Side-chain preferences of a minibinder against a Clostridioides helix-turn-helix protein

The target was a helix-turn-helix protein from Clostridioides, or possibly one domain of it. Its site comprised helical surfaces and adjoining loops, with aliphatic and aromatic side chains among charged ones. The binder was an 82-residue helical miniprotein.

Target sequence: MKKNKLSVLREENGLTKTDVAIFLNMTPSGITGIERSTKISLDKAIKLSEIYSVSIYDIFNASREFMEA

Starting binder: MRTLEEAVDEILEEILQFSEEVVREKIRRGKELNPEIEEIFKEVERPKVYLVLAMLYGFAEGFSKEELLRIGKRLAKKVEQQ

Computed backbone of the complex, before any changes:
Amino acid sequence: MKKNKLSVLREENGLTKTDVAIFLNMTPSGITGIERSTKISLDKAIKLSEIYSVSIYDIFNASREFMEA
Amino acid sequence: MRTLEEAVDEILEEILQFSEEVVREKIRRGKELNPEIEEIFKEVERPKVYLVLAMLYGFAEGFSKEELLRIGKRLAKKVEQQ
Repeated sequence: MKKNKLSVLREENGLTKTDVAIFLNMTPSGITGIERSTKISLDKAIKLSEIYSVSIYDIFNASREFMEA
Repeated sequence: MRTLEEAVDEILEEILQFSEEVVREKIRRGKELNPEIEEIFKEVERPKVYLVLAMLYGFAEGFSKEELLRIGKRLAKKVEQQ
């Protein structure tokens, strides 16, 4: 399955899926799911914008953009 | 932590920085992806507010049509008062 660009934002911030899962009170597999979906809840988008230091607008755009293999 | 209202306002502030041309093109693309938004948001007059609602509709979970229309009215008043 293709990953969206949220995976890029996470890696640019030097964070593992486990790191982000702890911040969001989720499992690492939950983070994988977010990074493969075109939709994200607003509450999760808010938290990621804070963790990745980008705007919520940027989180939504990253979520809808998928990486080419 | 930001509230839902503050988060929506931040999305609007980012979109307010775009040219009218960019906003209209993004709306056109949004209508191609989700044609139903043309009817749902037909009374939304301000393109930048329209684009916020289209993004929430297409990319955010958990918003009803009625919620989005309420958000649209609030954002239109906010833009009008600036």

All structures were generated computationally, and effects on binding were predicted from those models rather than measured. Each variant was made from, and compared with, the best design so far, termed the incumbent. Residues below belong to the binder unless assigned to the target.

(1) Arg2 to Pro, Ala7 to Met and Tyr57 to Arg were evaluated together, and the predicted verdict was a loss. Arg2 had formed a salt bridge with target Glu50, Ala7 had rested against target Leu42 and Ile46, and binder Tyr57 had grazed target Lys39. The variant could not be placed reliably, so crowding by the longer methionine was only one possible cause.

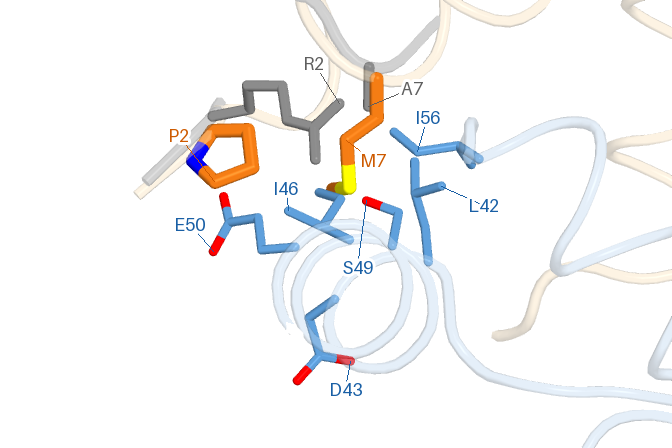
Ala7 to Met and Arg2 to Pro overlaid on the incumbent's pose, with old side chains gray, new ones orange, and target residues including Leu42, Ile46 and Glu50 blue. Each close-up shows one of several predicted models, with close polar atoms joined by dashes; the text counts only contacts that most of the models share.

(2) With Thr3 to Trp and Ile15 to Phe in place, predicted binding fell. Thr3, in the opening loop, had only brushed target Ile46, whereas Ile15 in helix 1 had packed against target Tyr57. Both mutations added aromatic bulk, but no dependable complex emerged to show whether either obstructed the fit.

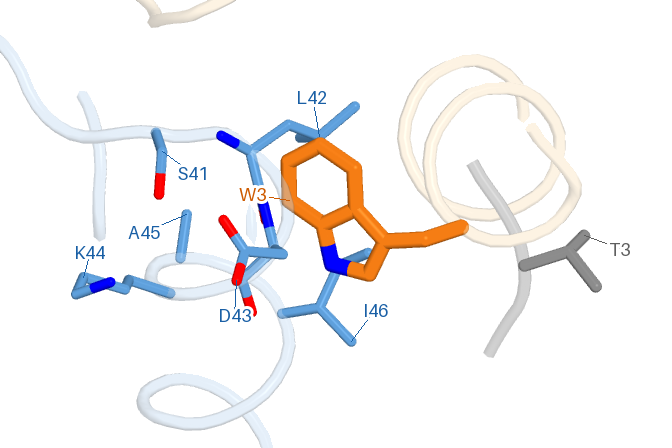
Thr3 to Trp overlaid on the incumbent's pose, near target Leu42, Asp43 and Ile46.

(3) For Arg2 to Gly, Thr3 to Ile and Tyr57 to Glu in the binder, computed binding worsened. Glycine could not reproduce the arginine side chain's contacts with target Ser49, Glu50 and Ile56, and the other positions had been peripheral. An uncertain pose left the cause open, and the starting design remained the incumbent.

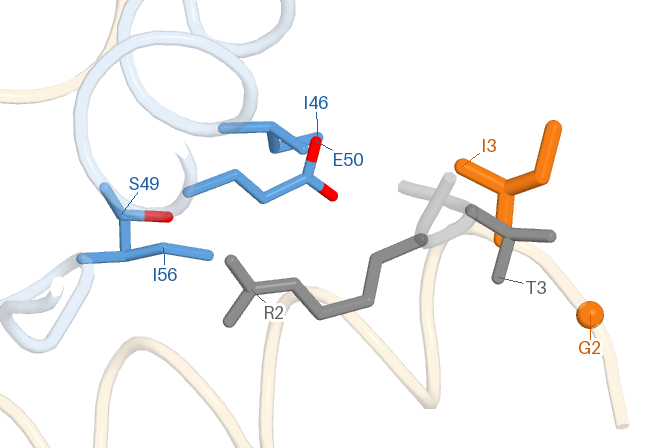
Arg2 to Gly and Thr3 to Ile overlaid on the incumbent's pose, with target Ile46, Ser49, Glu50 and Ile56.

(4) Leu4 to Gln and Val8 to Ile, both in helix 1, registered a predicted gain. Gln4 kept the packing against target Leu42 and added a hydrogen bond to target Asp43. Ile8, larger by one carbon, packed against the same leucine, which valine had scarcely reached. Either the polar bond or the fuller hydrophobic cover may have helped, and both mutations were carried forward.

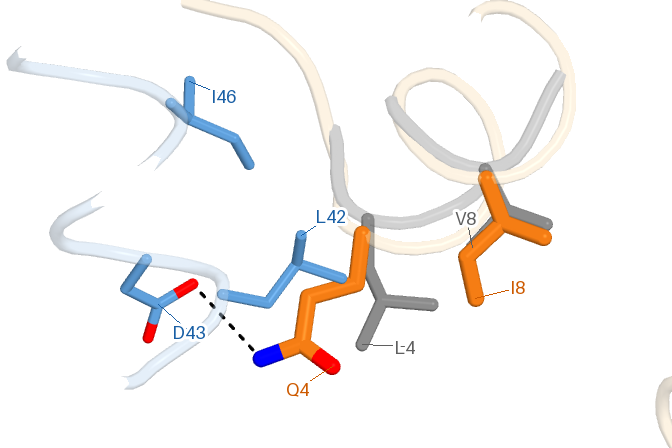
Leu4 to Gln and Val8 to Ile beside target Leu42, Asp43 and Ile46.

(5) With Gln4 to Arg, Glu10 to Asp and Phe59 to Tyr, modelled binding rose. Arg4 still lay against target Leu42 and replaced the hydrogen bond to target Asp43 with a salt bridge, while Asp10 gave up a marginal contact with target Ile56. In helix 4, Tyr59 retained the backbone bond to target Ile40 and packing on target Arg64, and also met target Phe60. Elsewhere, Arg2 released target Ser49 and Ile56. Charge pairing was a plausible but unisolated contributor, and all three mutations entered the incumbent.

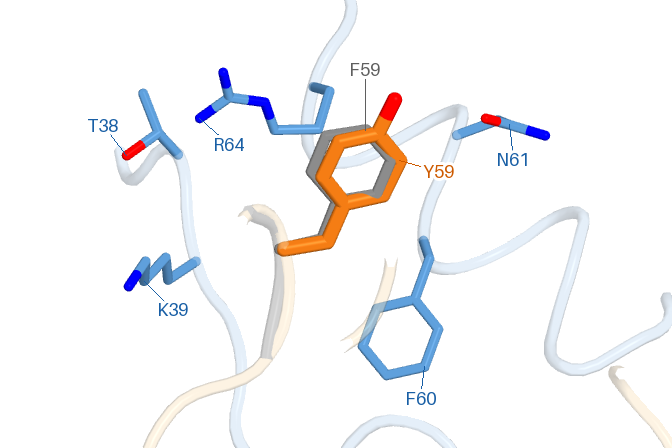
Phe59 to Tyr among target Thr38, Lys39, Phe60 and Arg64.

(6) Expected binding for Gly58 to Asn, Tyr59 to Asn and Ala60 to Val worsened greatly. Asn58 remained peripheral, Asn59 kept the tyrosine's contacts and bonded to the backbone of target Phe60, and Val60 reached target Leu42 as well as Phe60. However, Arg4 lost its salt bridge, and Met1 left target Ile46 and Lys47. Added bulk at position 58 or 60 may have shifted the binder at the expense of these distant contacts.

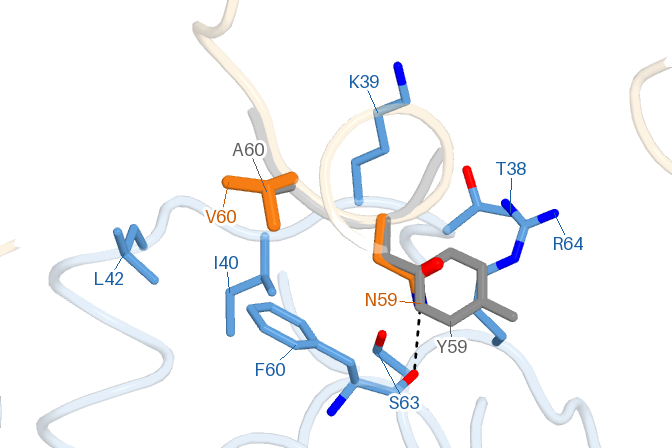
Tyr59 to Asn and Ala60 to Val with target Ile40, Leu42, Phe60 and Arg64.

(7) Ala7 to Val, Ala60 to Trp and Phe63 to Asp were assessed, giving a large predicted loss. In the incumbent, Ala7 had fitted against target Leu42 and Ile46, Ala60 against target Phe60, and Phe63 against target Leu42. No trustworthy arrangement was found for the variant. Enlarging the alanines could have caused crowding, and a carboxylate would be a poor partner for leucine.

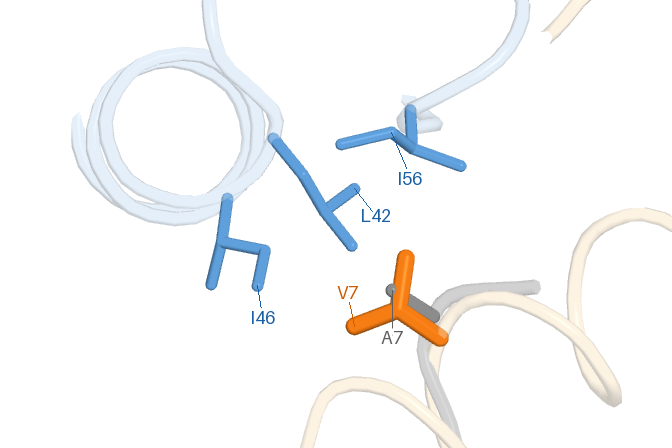
Ala7 to Val with target Leu42, Ile46 and Ile56.

(8) Once Ile15 to Leu, Phe18 to Ile and Lys26 to Arg were introduced, predicted binding fell steeply. All three original residues had engaged target Tyr57, the first two by packing and Lys26, from helix 2, by a hydrogen bond. The new contacts could not be established, but the result suggested that shape mattered around this ring even when hydrophobicity and charge were broadly conserved.

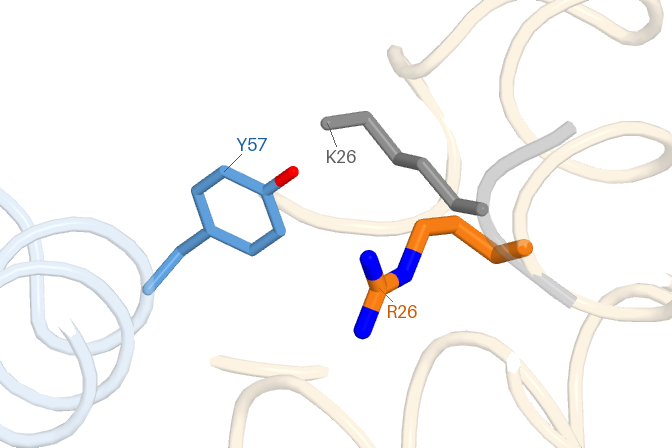
Lys26 to Arg overlaid on the incumbent's pose, beside target Tyr57.

(9) The computed verdict on Phe18 to Ile, Lys26 to Asp and Glu61 to Gln was much weaker binding. Ile18 and Asp26 both maintained contact with target Tyr57. Asp26 also gained a salt bridge to target Arg64, although Arg29 now lay near that like charge. In the loop after helix 4, Gln61 held only target Lys39, losing the packing on target Ile40 and Ser41 and the backbone bond to that isoleucine. Binder Tyr57 also lost its backbone bond to target Lys39, so loosening along the target loop probably outweighed the new ion pair.

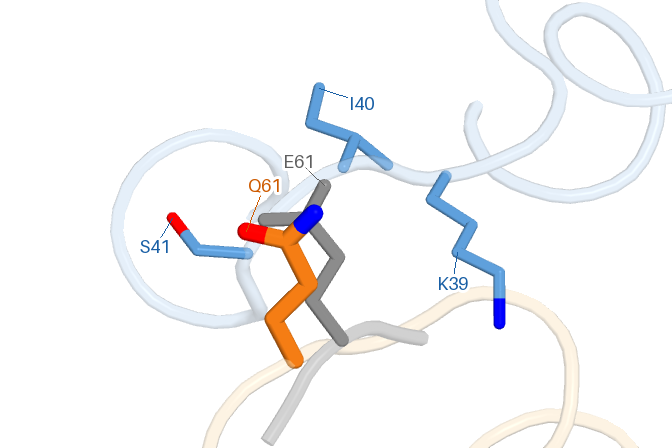
Glu61 to Gln alongside target Lys39, Ile40 and Ser41.

(10) Ile8 to Met, Gly58 to Thr and Ala60 to Val returned a large predicted loss. Ile8 had covered target Leu42, Ala60 had met target Phe60, and Gly58 had skirted target Thr38, Lys39 and Arg64. The variant's placement was unresolved. As in variant 6, positions 58 and 60 were enlarged together, which hinted at limited room without singling out either.

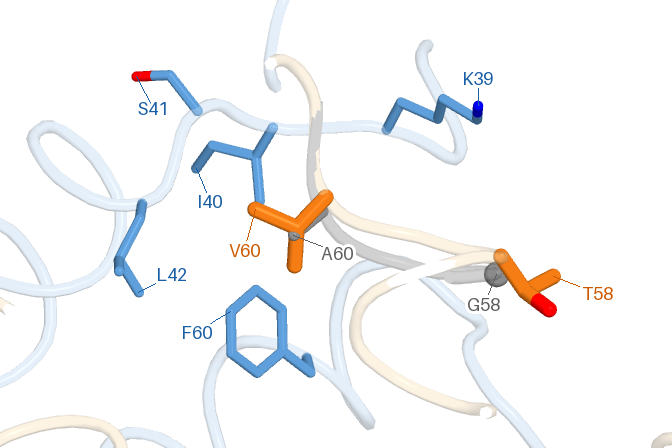
Ala60 to Val and Gly58 to Thr near target Lys39, Ile40, Leu42 and Phe60.

(11) With Glu14 to Lys, Glu61 to Arg and Phe63 to Ile in place, expected binding dropped sharply. Glu14 had hydrogen-bonded to target Ser55 and leaned on target Tyr57, despite the nearby negative charge of target Asp58. Lysine might have relieved that repulsion, but the accompanying mutations placed a positive charge where Glu61 had met target Lys39 and removed a ring from beside target Leu42. No reliable model was available to separate these effects.

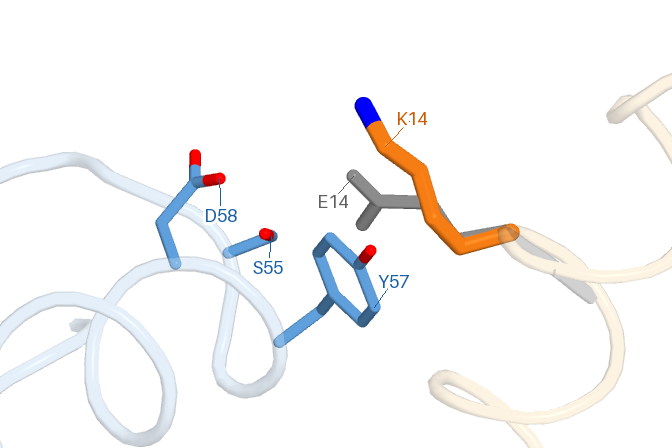
Glu14 to Lys overlaid on the incumbent's pose, with target Ser55, Tyr57 and Asp58.

(12) For Ala7 to Met, Ile15 to Trp and Tyr59 to Trp, modelled binding worsened markedly. Each enlarged a residue already in contact: Ala7 with target Leu42 and Ile46, Ile15 with target Tyr57, and Tyr59 with target Phe60 and Arg64. Overfilling was a reasonable inference, although the pose was too uncertain to confirm it.

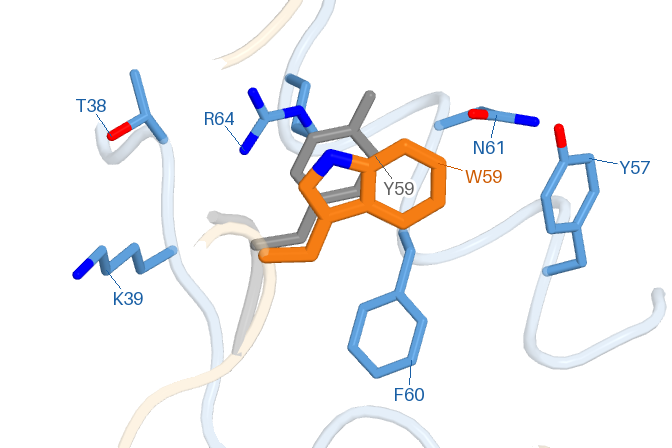
Tyr59 to Trp among target Thr38, Tyr57, Phe60 and Arg64.

(13) Arg2 to Trp and Glu14 to Leu were evaluated, and the prediction was a heavy loss. Trp2 packed against target Ile56, whereas arginine had merely grazed target Ile46. Leu14 stayed against target Tyr57 and removed the repulsion with target Asp58, but could not hydrogen-bond to target Ser55. That missing bond, or the departure of Met1 from target Ile46 and Lys47, may have cost more than the new packing supplied.

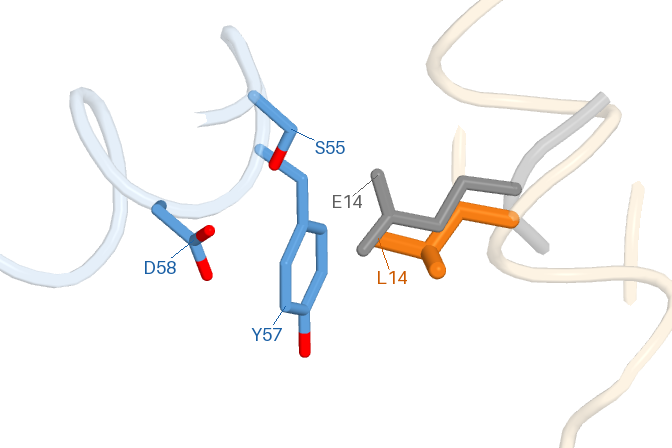
Glu14 to Leu beside target Ser55, Tyr57 and Asp58.

(14) With Tyr59 to Arg, Ala60 to Ile and Glu61 to Asp, computed binding fell far below the incumbent's. Arg59 kept contact with target Phe60 but left the similarly charged target Arg64, and Ile60 and Asp61 made only glancing contacts with the target loop. The backbone bonds from positions 59 and 61 to target Ile40 disappeared, again suggesting that this pairing was important.

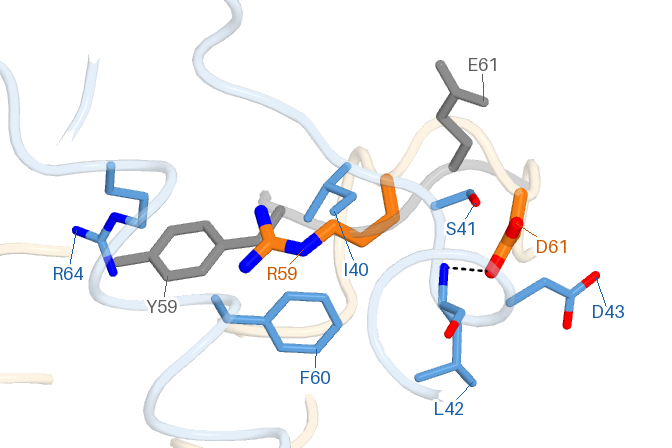
Tyr59 to Arg and Glu61 to Asp, with the incumbent overlaid on the new pose, near target Ile40, Ser41, Phe60 and Arg64.

(15) The predicted verdict on Leu33 to Ile, Met55 to Ser and Leu56 to Val was far poorer binding. Met55 in helix 4 had packed against target Tyr57, while Leu33 and Leu56 had lightly touched target Arg64 and Phe60, respectively. A short, polar serine would offer the tyrosine less cover, but without a credible complex, disturbed packing within the binder was also possible.

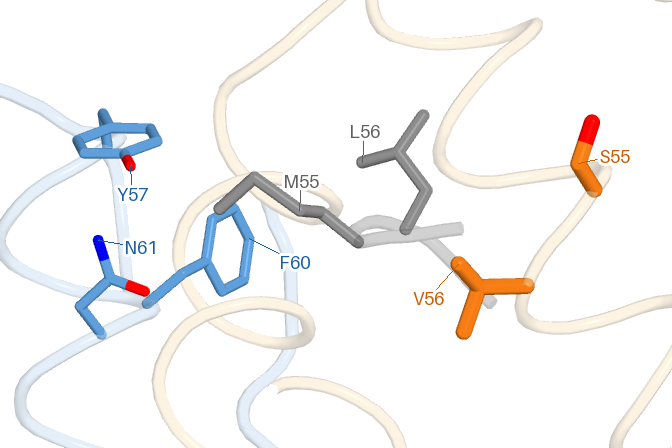
Met55 to Ser and Leu56 to Val overlaid on the incumbent's pose, with target Tyr57, Phe60 and Asn61.

(16) Arg2 to Lys, Thr3 to Ser and Tyr59 to Asn yielded a predicted gain. Lys2 and Ser3 remained at the margin, near target Ile46. Asn59 preserved the backbone bond to target Ile40 and packing on target Arg64, and added a hydrogen bond to the backbone of target Thr38. It relinquished target Phe60, which Met55 now contacted. The small amide may have suited the loop's polar backbone, though it was not tested alone, and all three mutations were retained.

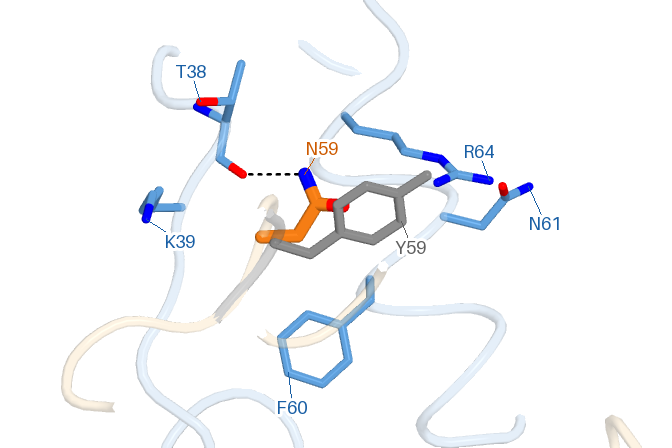
Tyr59 to Asn among target Thr38, Lys39, Phe60 and Arg64.

Variant 16 ranked best overall, with predicted binding far better than that of the starting design. It differed from the start by Lys2, Ser3, Arg4, Ile8, Asp10 and Asn59, and its interface was modelled with confidence.

Final binder: MKSREEAIDDILEEILQFSEEVVREKIRRGKELNPEIEEIFKEVERPKVYLVLAMLYGNAEGFSKEELLRIGKRLAKKVEQQ

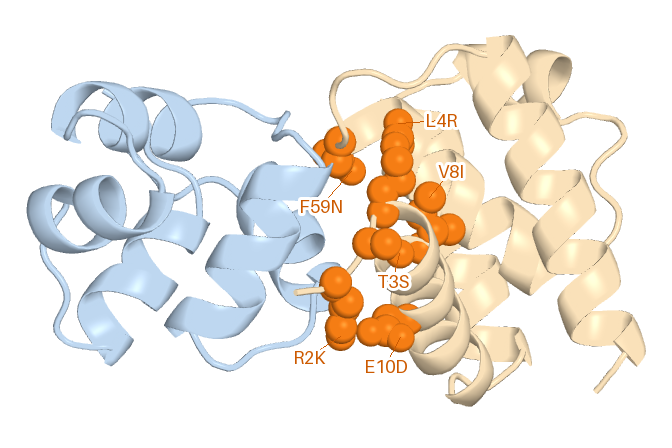
The whole final complex, with the target pale blue, the binder pale orange and side chains differing from the start as orange spheres.

The predictions favored a binder that covered the target's hydrophobic side chains with closely sized partners. Ala7, Ile8 and Phe63 gathered around target Leu42, joined at position 4 by a long polar or basic residue able to reach target Asp43. Ile11 met target Ile56 and Phe60. Target Tyr57 was served by nonpolar Ile15, Phe18 and Met55 and a hydrogen bond from Lys26, while Glu14 supplied a polar partner for target Ser55.

They also favored keeping the backbone of positions 59 and 61 paired with target Ile40, with asparagine or tyrosine at 59, glutamate at 61, and small residues at 58 and 60. Because mutations always came in groups, the cautions remained inferences: avoid added bulk at positions 7, 15, 58 and 60, short polar replacements at 55 and 63, and any new side-chain contact gained at the cost of backbone pairing with the target loop.